User: Which surface does this 64-residue minibinder cover on its target, a DUF7673 family protein from Gammaproteobacteria?

Target: ADPIEQDDTQWQRTRAAREAAGLPALVRLFEVAQTHGGQAATVRRFLLGLYNGHAWPMNLNDLRGLDGSTQADVLAVLAMDMSPRREIHHYVAGAEALLRTWGQRRTKKR

Starting binder: SSVWEEFEEELDEGEAEEFYEEKLEEFLMEKIKSGESFSLAEVLKELRQYLEEKMREFLKRRKQ

This is the structural model for those sequences.
């Protein structure tokens, strides 16, 4: 086992820091997206847009309606996802099932 | 990209993260102000390009 992940470059350390902030932020966003609150629909659209940007364009002005902590989580996820190691649905258990469910509801009869 | 590695050798982790946060916010404000809808795949690609350009500008200044 000799491709050593501990083998550090400064670039790898910075990416790891972005993941350390971004992965918990992503988990929190998936939880907000499952609520009935006023910002849940915006967060679902954001997550769908990350999952399939062609199918789910987003008006980014809608992010202004999120509370400050949720806005910070969106930023952390964007910082991580601009050079990701994986697709977002691979980081969070159950994420792909949720995204597919949300996508079916939004694309049906449209 | 080699610009990312070169840039991050010039700054400590905190400085680099502050730079990314500042430029990310600047970039997103322009998208927010437009009021248009975007593919997030294209937004992320454009964001990466924006950051890389800003890193090249930073590195150019340090060589002077």
């Amino acid at each position: 086992a000799d491709p050593i992940e501990q083998d550090d470059t400064q670039w790898q350390r910075t990416r790891a820091a972005r993941e350390a902030a971004g992965l918990p932020a992503l988990v929190r966003l998936f939880e907000v997206a499952q609520t009935h609150g006023g910002q849940a629909a915006t967060v679902r659209r954001f997550l769908l847009g990350l999952y399939n940007g062609h199918a789910w364009p987003m008006n980014l002005n809608d992010l202004r309606g999120l509370d400050g902590s949720t806005q910070a989580d969106v930023l952390a996820v964007l910082a991580m996802d601009m050079s990701p190691r994986r697709e977002i649905h691979h980081y969070v258990a159950g994420a792909e099932a949720l995204l597919r469910t949300w996508g079916q509801r939004r694309t049906k009869k449209r | 990209s080699s610009v990312w590695e070169e840039f991050e050798e010039e700054l400590d982790e905190g400085e680099a993260e502050e730079f990314y946060e500042e430029k990310l916010e600047e970039f997103l404000m322009e998208k927010i102000k437009s009021g248009e809808s975007f593919s997030l795949a294209e937004v992320l690609k454009e964001l990466r390009q924006y950051l890389e350009e800003k890193m090249r500008e930073f590195l150019k200044r340090r060589k002077q």

Model: It covers a largely hydrophobic patch that includes the target's Phe46, Leu50, Leu60, Leu75, Leu78 and Met82. The binder's second and third helices lie against it, and the loop between them follows the target's loop at Met58 and Asn59. The binder's first helix reaches target Trp11 and Thr14. All structures and outcomes here are computed predictions, untested by experiment.

User: The starting design is the current lead. Its Phe38 rests on target Leu60 and makes a backbone hydrogen bond with Met58. Is F38I a help, a hindrance, or neither?

Model: A hindrance, by prediction. Ile38 keeps the backbone bond but loses Leu60, and binder Ser37 loses its hydrogen bond to target Asn59. The shorter, branched side chain probably fills this spot less well.

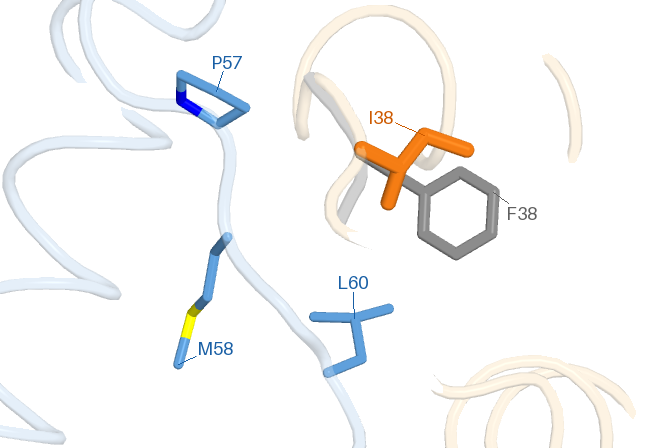
F38I near target Pro57, Met58 and Leu60, with the old side chain gray, the new one orange and target residues blue. Here and below, any dashes link polar atoms that lie close in one sampled model; the text follows the consensus of the predictions, so the two can differ.

User: Binder Glu17 grazes target Ala17, Tyr20 lies against Thr14, and the Gly35 backbone hydrogen-bonds to Asn59. Tighter or looser binding after E17D/Y20W/G35S?

Model: Much looser, the model predicts. Asp17 has no lasting contact, and Trp20 meets target Met82 instead of Thr14. Ser35 adds a hydrogen bond to Asn59 while binder Ser37 loses its own. The larger ring may not suit the space by Thr14, but no mutation can be singled out.

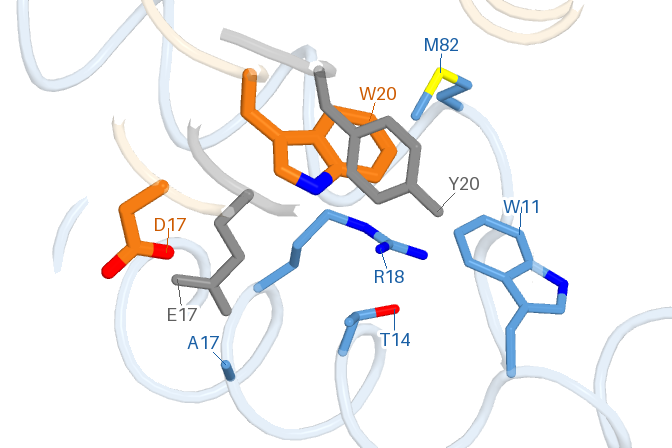
Y20W and E17D with target Trp11, Thr14, Ala17, Arg18 and Met82.

User: Binder Arg48 hydrogen-bonds to the backbone of target Met82. Determine whether binding rises after R48W.

Model: No, predicted binding falls sharply, and the model cannot place the binder reliably. Arginine's long, flexible side chain is well suited to reaching a backbone carbonyl, which a rigid indole probably cannot do from here.

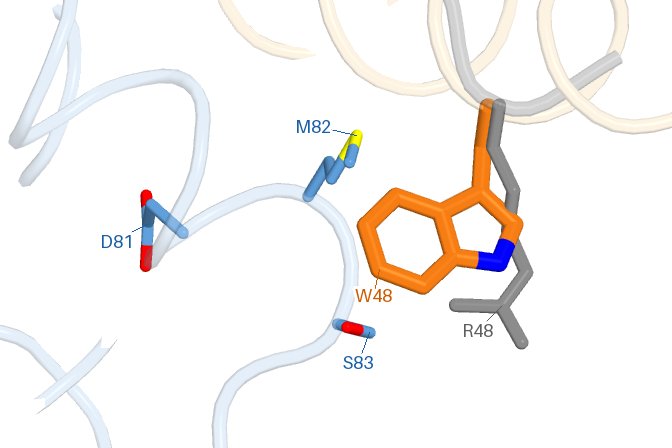
R48W overlaid on the lead's pose, beside target Asp81, Met82 and Ser83.

User: Binder Leu44 nestles among target Leu78, Asp81 and Met82. True or false: L44R makes it a weaker binder.

Model: True, it is predicted to be far weaker, with no dependable binding pose. Although Asp81 might seem a partner for arginine, the surroundings are mostly nonpolar, and burying a charge there is probably too costly.

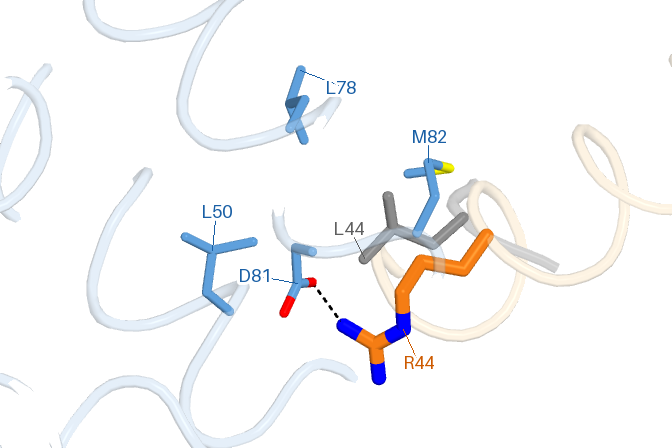
L44R among target Leu50, Leu78, Asp81 and Met82.

User: Binder Glu5 brushes target Trp11, Glu17 brushes Ala17, and Leu40 sits against Phe46, Gly49 and Leu50. Classify the effect of E5S/E17F/L40H on binding as increased, decreased, or unchanged.

Model: Greatly decreased in the prediction, which settles on no clear arrangement. A polar histidine in Leu40's hydrophobic niche is the likeliest cause, though the three mutations are not separated.

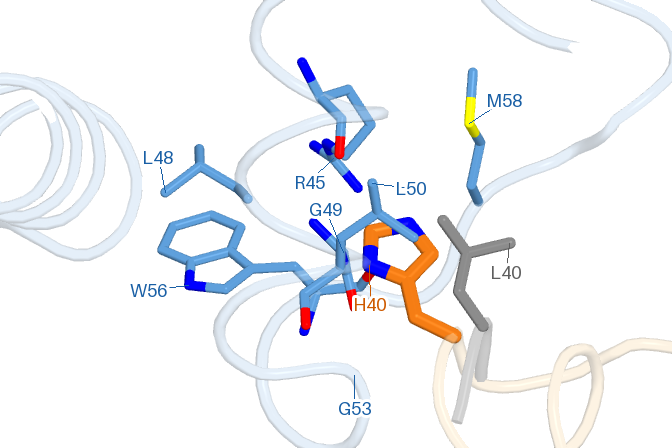
L40H overlaid on the lead's pose, near target Gly49, Leu50, Gly53, Trp56 and Met58.

User: Binder Asp12 has no regular partner, Glu36 skims target Met58, Asn59 and Leu60, and Leu51 leans on Met82. Does D12L/E36L/L51Q reduce binding?

Model: Yes, it reduces predicted binding greatly, leaving the binder's placement uncertain. Glutamine may be too polar a neighbor for Met82, but the two new leucines, replacing charges at the margins, could also contribute.

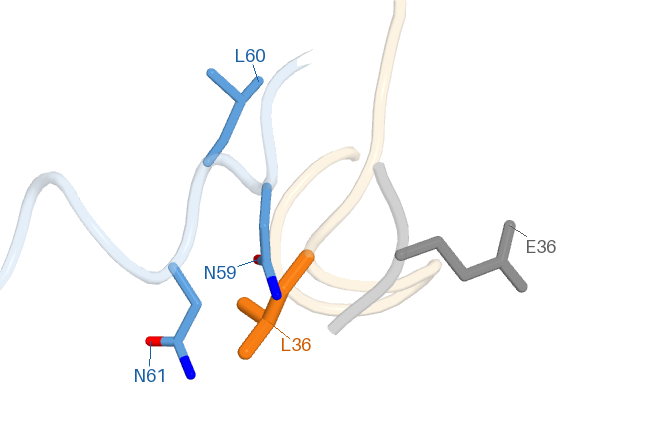
E36L overlaid on the lead's pose, near target Asn59, Leu60 and Asn61.

User: Binder Trp4 touches both Trp11 and Met82 on the target. What is your verdict on W4F: help, hindrance, or neither?

Model: A predicted hindrance. Phe4 keeps Trp11 but loses Met82, suggesting that the smaller ring cannot span the gap.

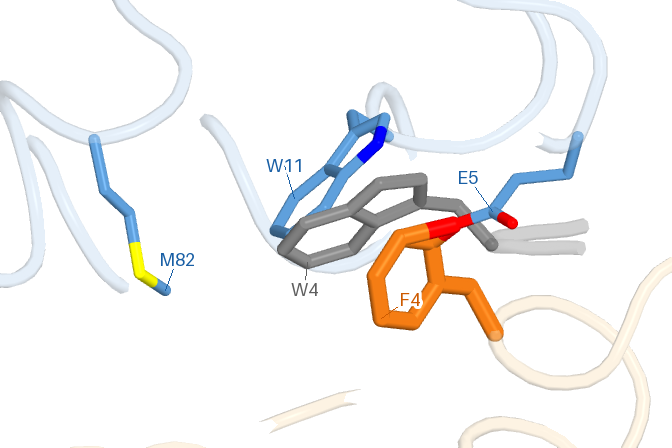
W4F with target Glu5, Trp11 and Met82.

User: Binder Glu9 has no stable contact, Glu17 grazes target Ala17, and Phe38 holds Met58 and Leu60. Tighter or looser after E9R/E17A/F38L?

Model: Looser, as modelled. Leu38 keeps both contacts, Arg9 just reaches target Gln10, and Ala17 has no steady partner. Binder Glu13 gains a salt bridge with target Arg13, while binder Ser37 again loses its bond to Asn59. Losing the ring at 38 may unsettle the loop, but the contacts don't clearly explain the drop.

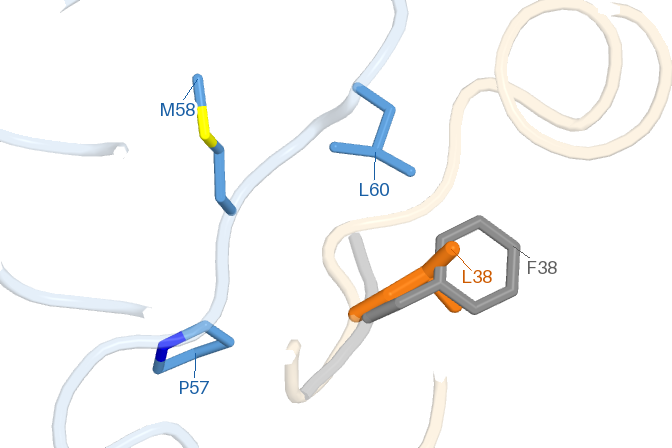
F38L beside target Pro57, Met58 and Leu60.

User: Binder Glu13, early in the second helix, only brushes target Ala17. Determine whether binding rises after E13L.

Model: Yes, predicted binding rises, and this becomes the current lead. Leu13 settles against target Arg13 and Thr14, and binder Leu28 picks up Leu75. Leucine probably extends the hydrophobic interface by covering threonine's methyl group and arginine's hydrocarbon stem.

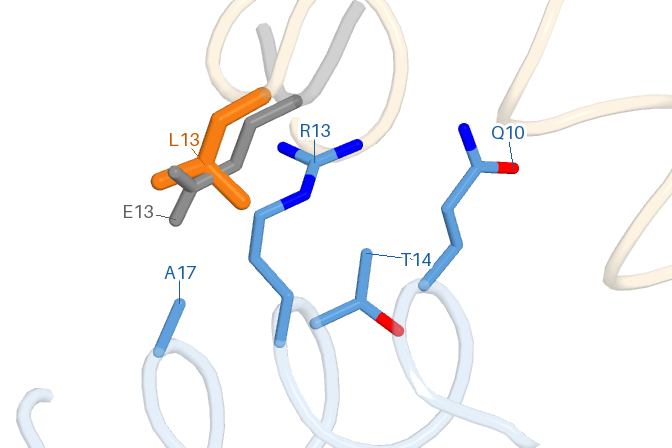
E13L with target Gln10, Arg13, Thr14 and Ala17.

User: Binder Glu36 makes only glancing contact with target Met58, Asn59 and Leu60. True or false: adding E36K weakens binding.

Model: False; predicted binding barely shifts, and the lead stays as it is. Lys36 skims the same residues, though binder Glu25 loses touch with target Leu75. Position 36 probably faces mostly solvent, where either charge is comfortable.

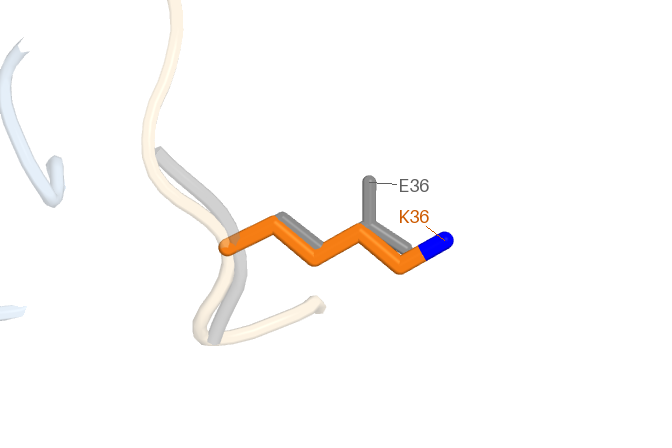
E36K, with no target residue close enough to be drawn.

User: In the current lead, Glu25 touches target Leu75, Ser39 grazes Gly53, His54 and Pro57, and Arg48 lies against Trp11. How would you classify binding after E25V/S39K/R48F: increased, decreased, or unchanged?

Model: Steeply decreased, by prediction, and no trustworthy pose emerges. An aromatic ring at 48 echoes R48W, making it a reasonable suspect, although the other mutations may share the blame.

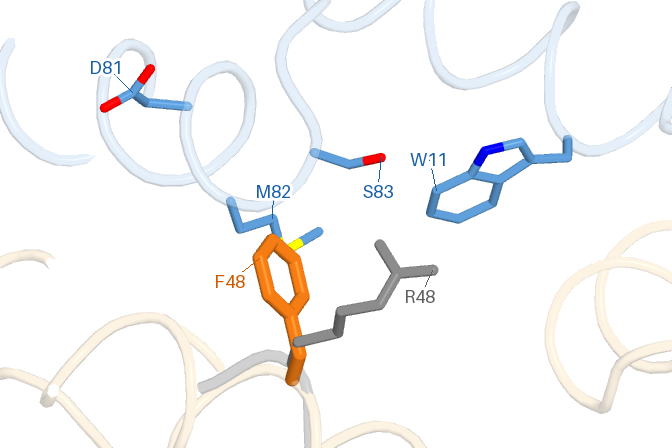
R48F overlaid on the lead's pose, by target Trp11, Asp81, Met82 and Ser83.

User: Binder Leu13 covers target Arg13 and Thr14. Ile32 meets Leu60, Asn61 and Arg64, with a backbone bond to Asn61, and Ser39 lightly touches the loop around Gly53. Does L13Y/I32M/S39V reduce binding?

Model: Yes, the computed reduction is large. Met32 keeps its contacts and adds target Leu63, and Val39 presses on Gly53 and His54. However, Tyr13 trades Arg13 and Thr14 for Ala17, binder Leu24 loses Ala79, and binder Val43 loses Leu60. The bulkier side chains may shift the helices, so added contacts need not mean a better fit.

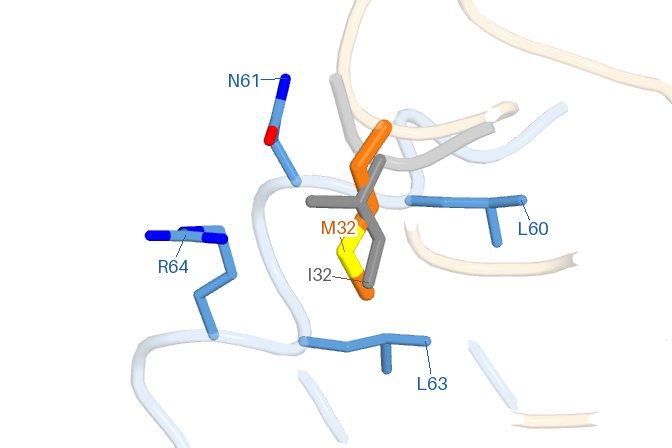
I32M with target Leu60, Asn61, Leu63 and Arg64.

User: These binder contacts are all faint: Asp12 with target Arg13, Ser37 with Pro57, Met58 and Asn59, and Ser39 with Gly53, His54 and Pro57. Does D12P/S37T/S39N help, hinder, or neither?

Model: It is predicted to help, and all three mutations join E13L in the current lead. Thr37 sits against target Pro57 and Met58, and Asn39 against Gly53, while Pro12 has no lasting contact. Binder Leu40 gains Leu60, although Val43 loses it and Leu28 loses Leu75. Threonine's methyl may snug up the loop, and proline may stiffen the turn before the second helix, but the credit cannot be divided.

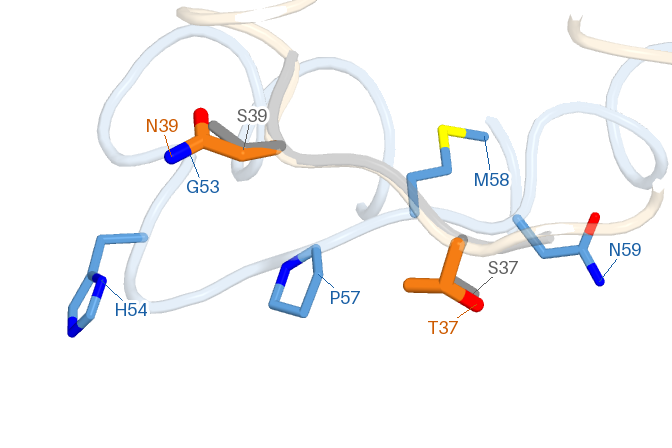
S37T and S39N along target Gly53, His54, Pro57, Met58 and Asn59.

User: Binder Leu24 contacts target Leu75 and Ala79, Leu44 contacts Leu78, Asp81 and Met82, and Arg48 bonds to the Met82 backbone. Tighter or looser after L24I/L44F/R48Y?

Model: Far looser in the model, with no convincing docked arrangement. Phenylalanine may crowd the space at 44, and position 48 again has a ring in place of arginine. Their separate effects, and that of Ile24, are unknown.

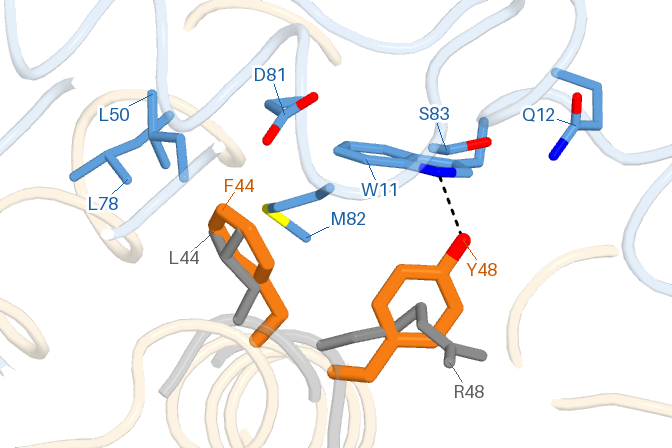
L44F and R48Y near target Trp11, Leu50, Leu78, Asp81 and Met82.

User: Binder Glu5 now rests on target Gln10, Leu24 on Leu75 and Ala79, and Phe38 on Leu60, with its backbone bond to Met58. Does binding rise after E5S/L24T/F38V?

Model: No, it is expected to fall a long way. Ser5 and Thr24 hardly reach their former partners, while Val38 keeps both of its own. Gains elsewhere, such as binder Val43 on target Leu60, do not compensate. Shrinking all three side chains probably loosens the fit, and threonine is a polar match for a nonpolar spot.

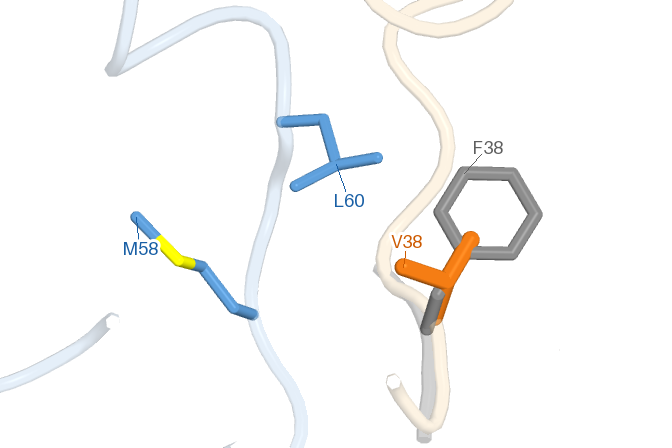
F38V beside target Met58 and Leu60.

User: Starting from those same contacts in the lead, true or false: E5R/L24M/F38Y weakens binding.

Model: True, it is predicted to be weaker. Met24 adds target Leu78 and Tyr38 keeps the old contacts, but Arg5 leaves Gln10 and only grazes Asp7 and Asp8. Binder Trp4 loses Met82, and binder Leu13 loses Arg13 and Thr14. That end of the binder may be displaced, though by which mutation is unclear.

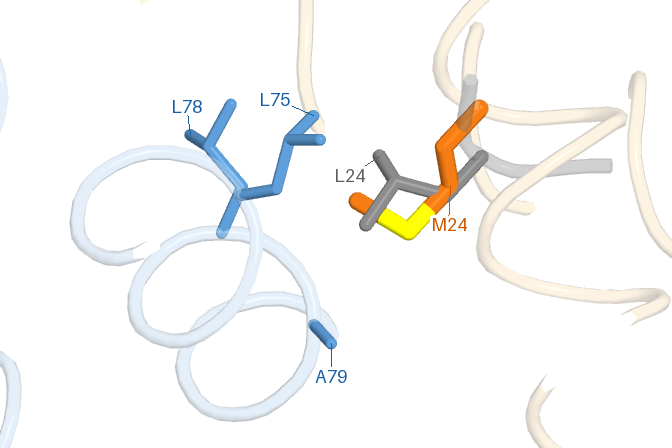
L24M with target Leu75, Leu78 and Ala79.

User: Which design comes out best overall?

Model: The one carrying D12P/E13L/S37T/S39N. It is predicted to bind far better than the start, with a confidently modelled interface.

Final binder: SSVWEEFEEELPLGEAEEFYEEKLEEFLMEKIKSGETFNLAEVLKELRQYLEEKMREFLKRRKQ

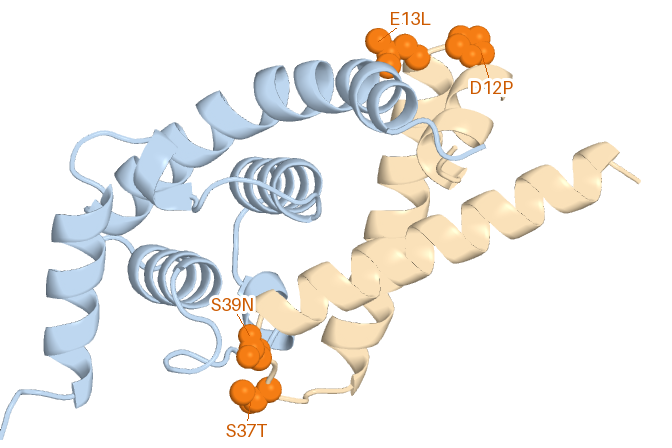
The final complex, with the target pale blue, the binder pale orange and side chains that differ from the start as orange spheres.

User: What does this target want from a binder?

Model: The predictions favor a core of aliphatic binder side chains: Leu40 against target Phe46 and Leu50, Leu44, Leu47 and Leu51 around Met82, Leu24 and Leu28 along the helix bearing Leu75 and Leu78, and Ile32 on Leu60. Leu28 and Leu47 are never varied, so their roles rest on contacts alone.

Around that core, single mutations support tryptophan at binder position 4 to reach target Met82, leucine at 13 over Arg13 and Thr14, phenylalanine at 38 on Leu60, and arginine at 48 for the Met82 backbone. Pro12, Thr37 and Asn39 are favored as a set, and position 36 tolerates either charge.

The predictions argue against a positive charge at 44, aromatic rings at 48, and smaller side chains at 4 or 38. Less certainly, because those mutations come in groups, they also disfavor polar residues at 24, 40 and 51, and extra bulk at 13 and 20.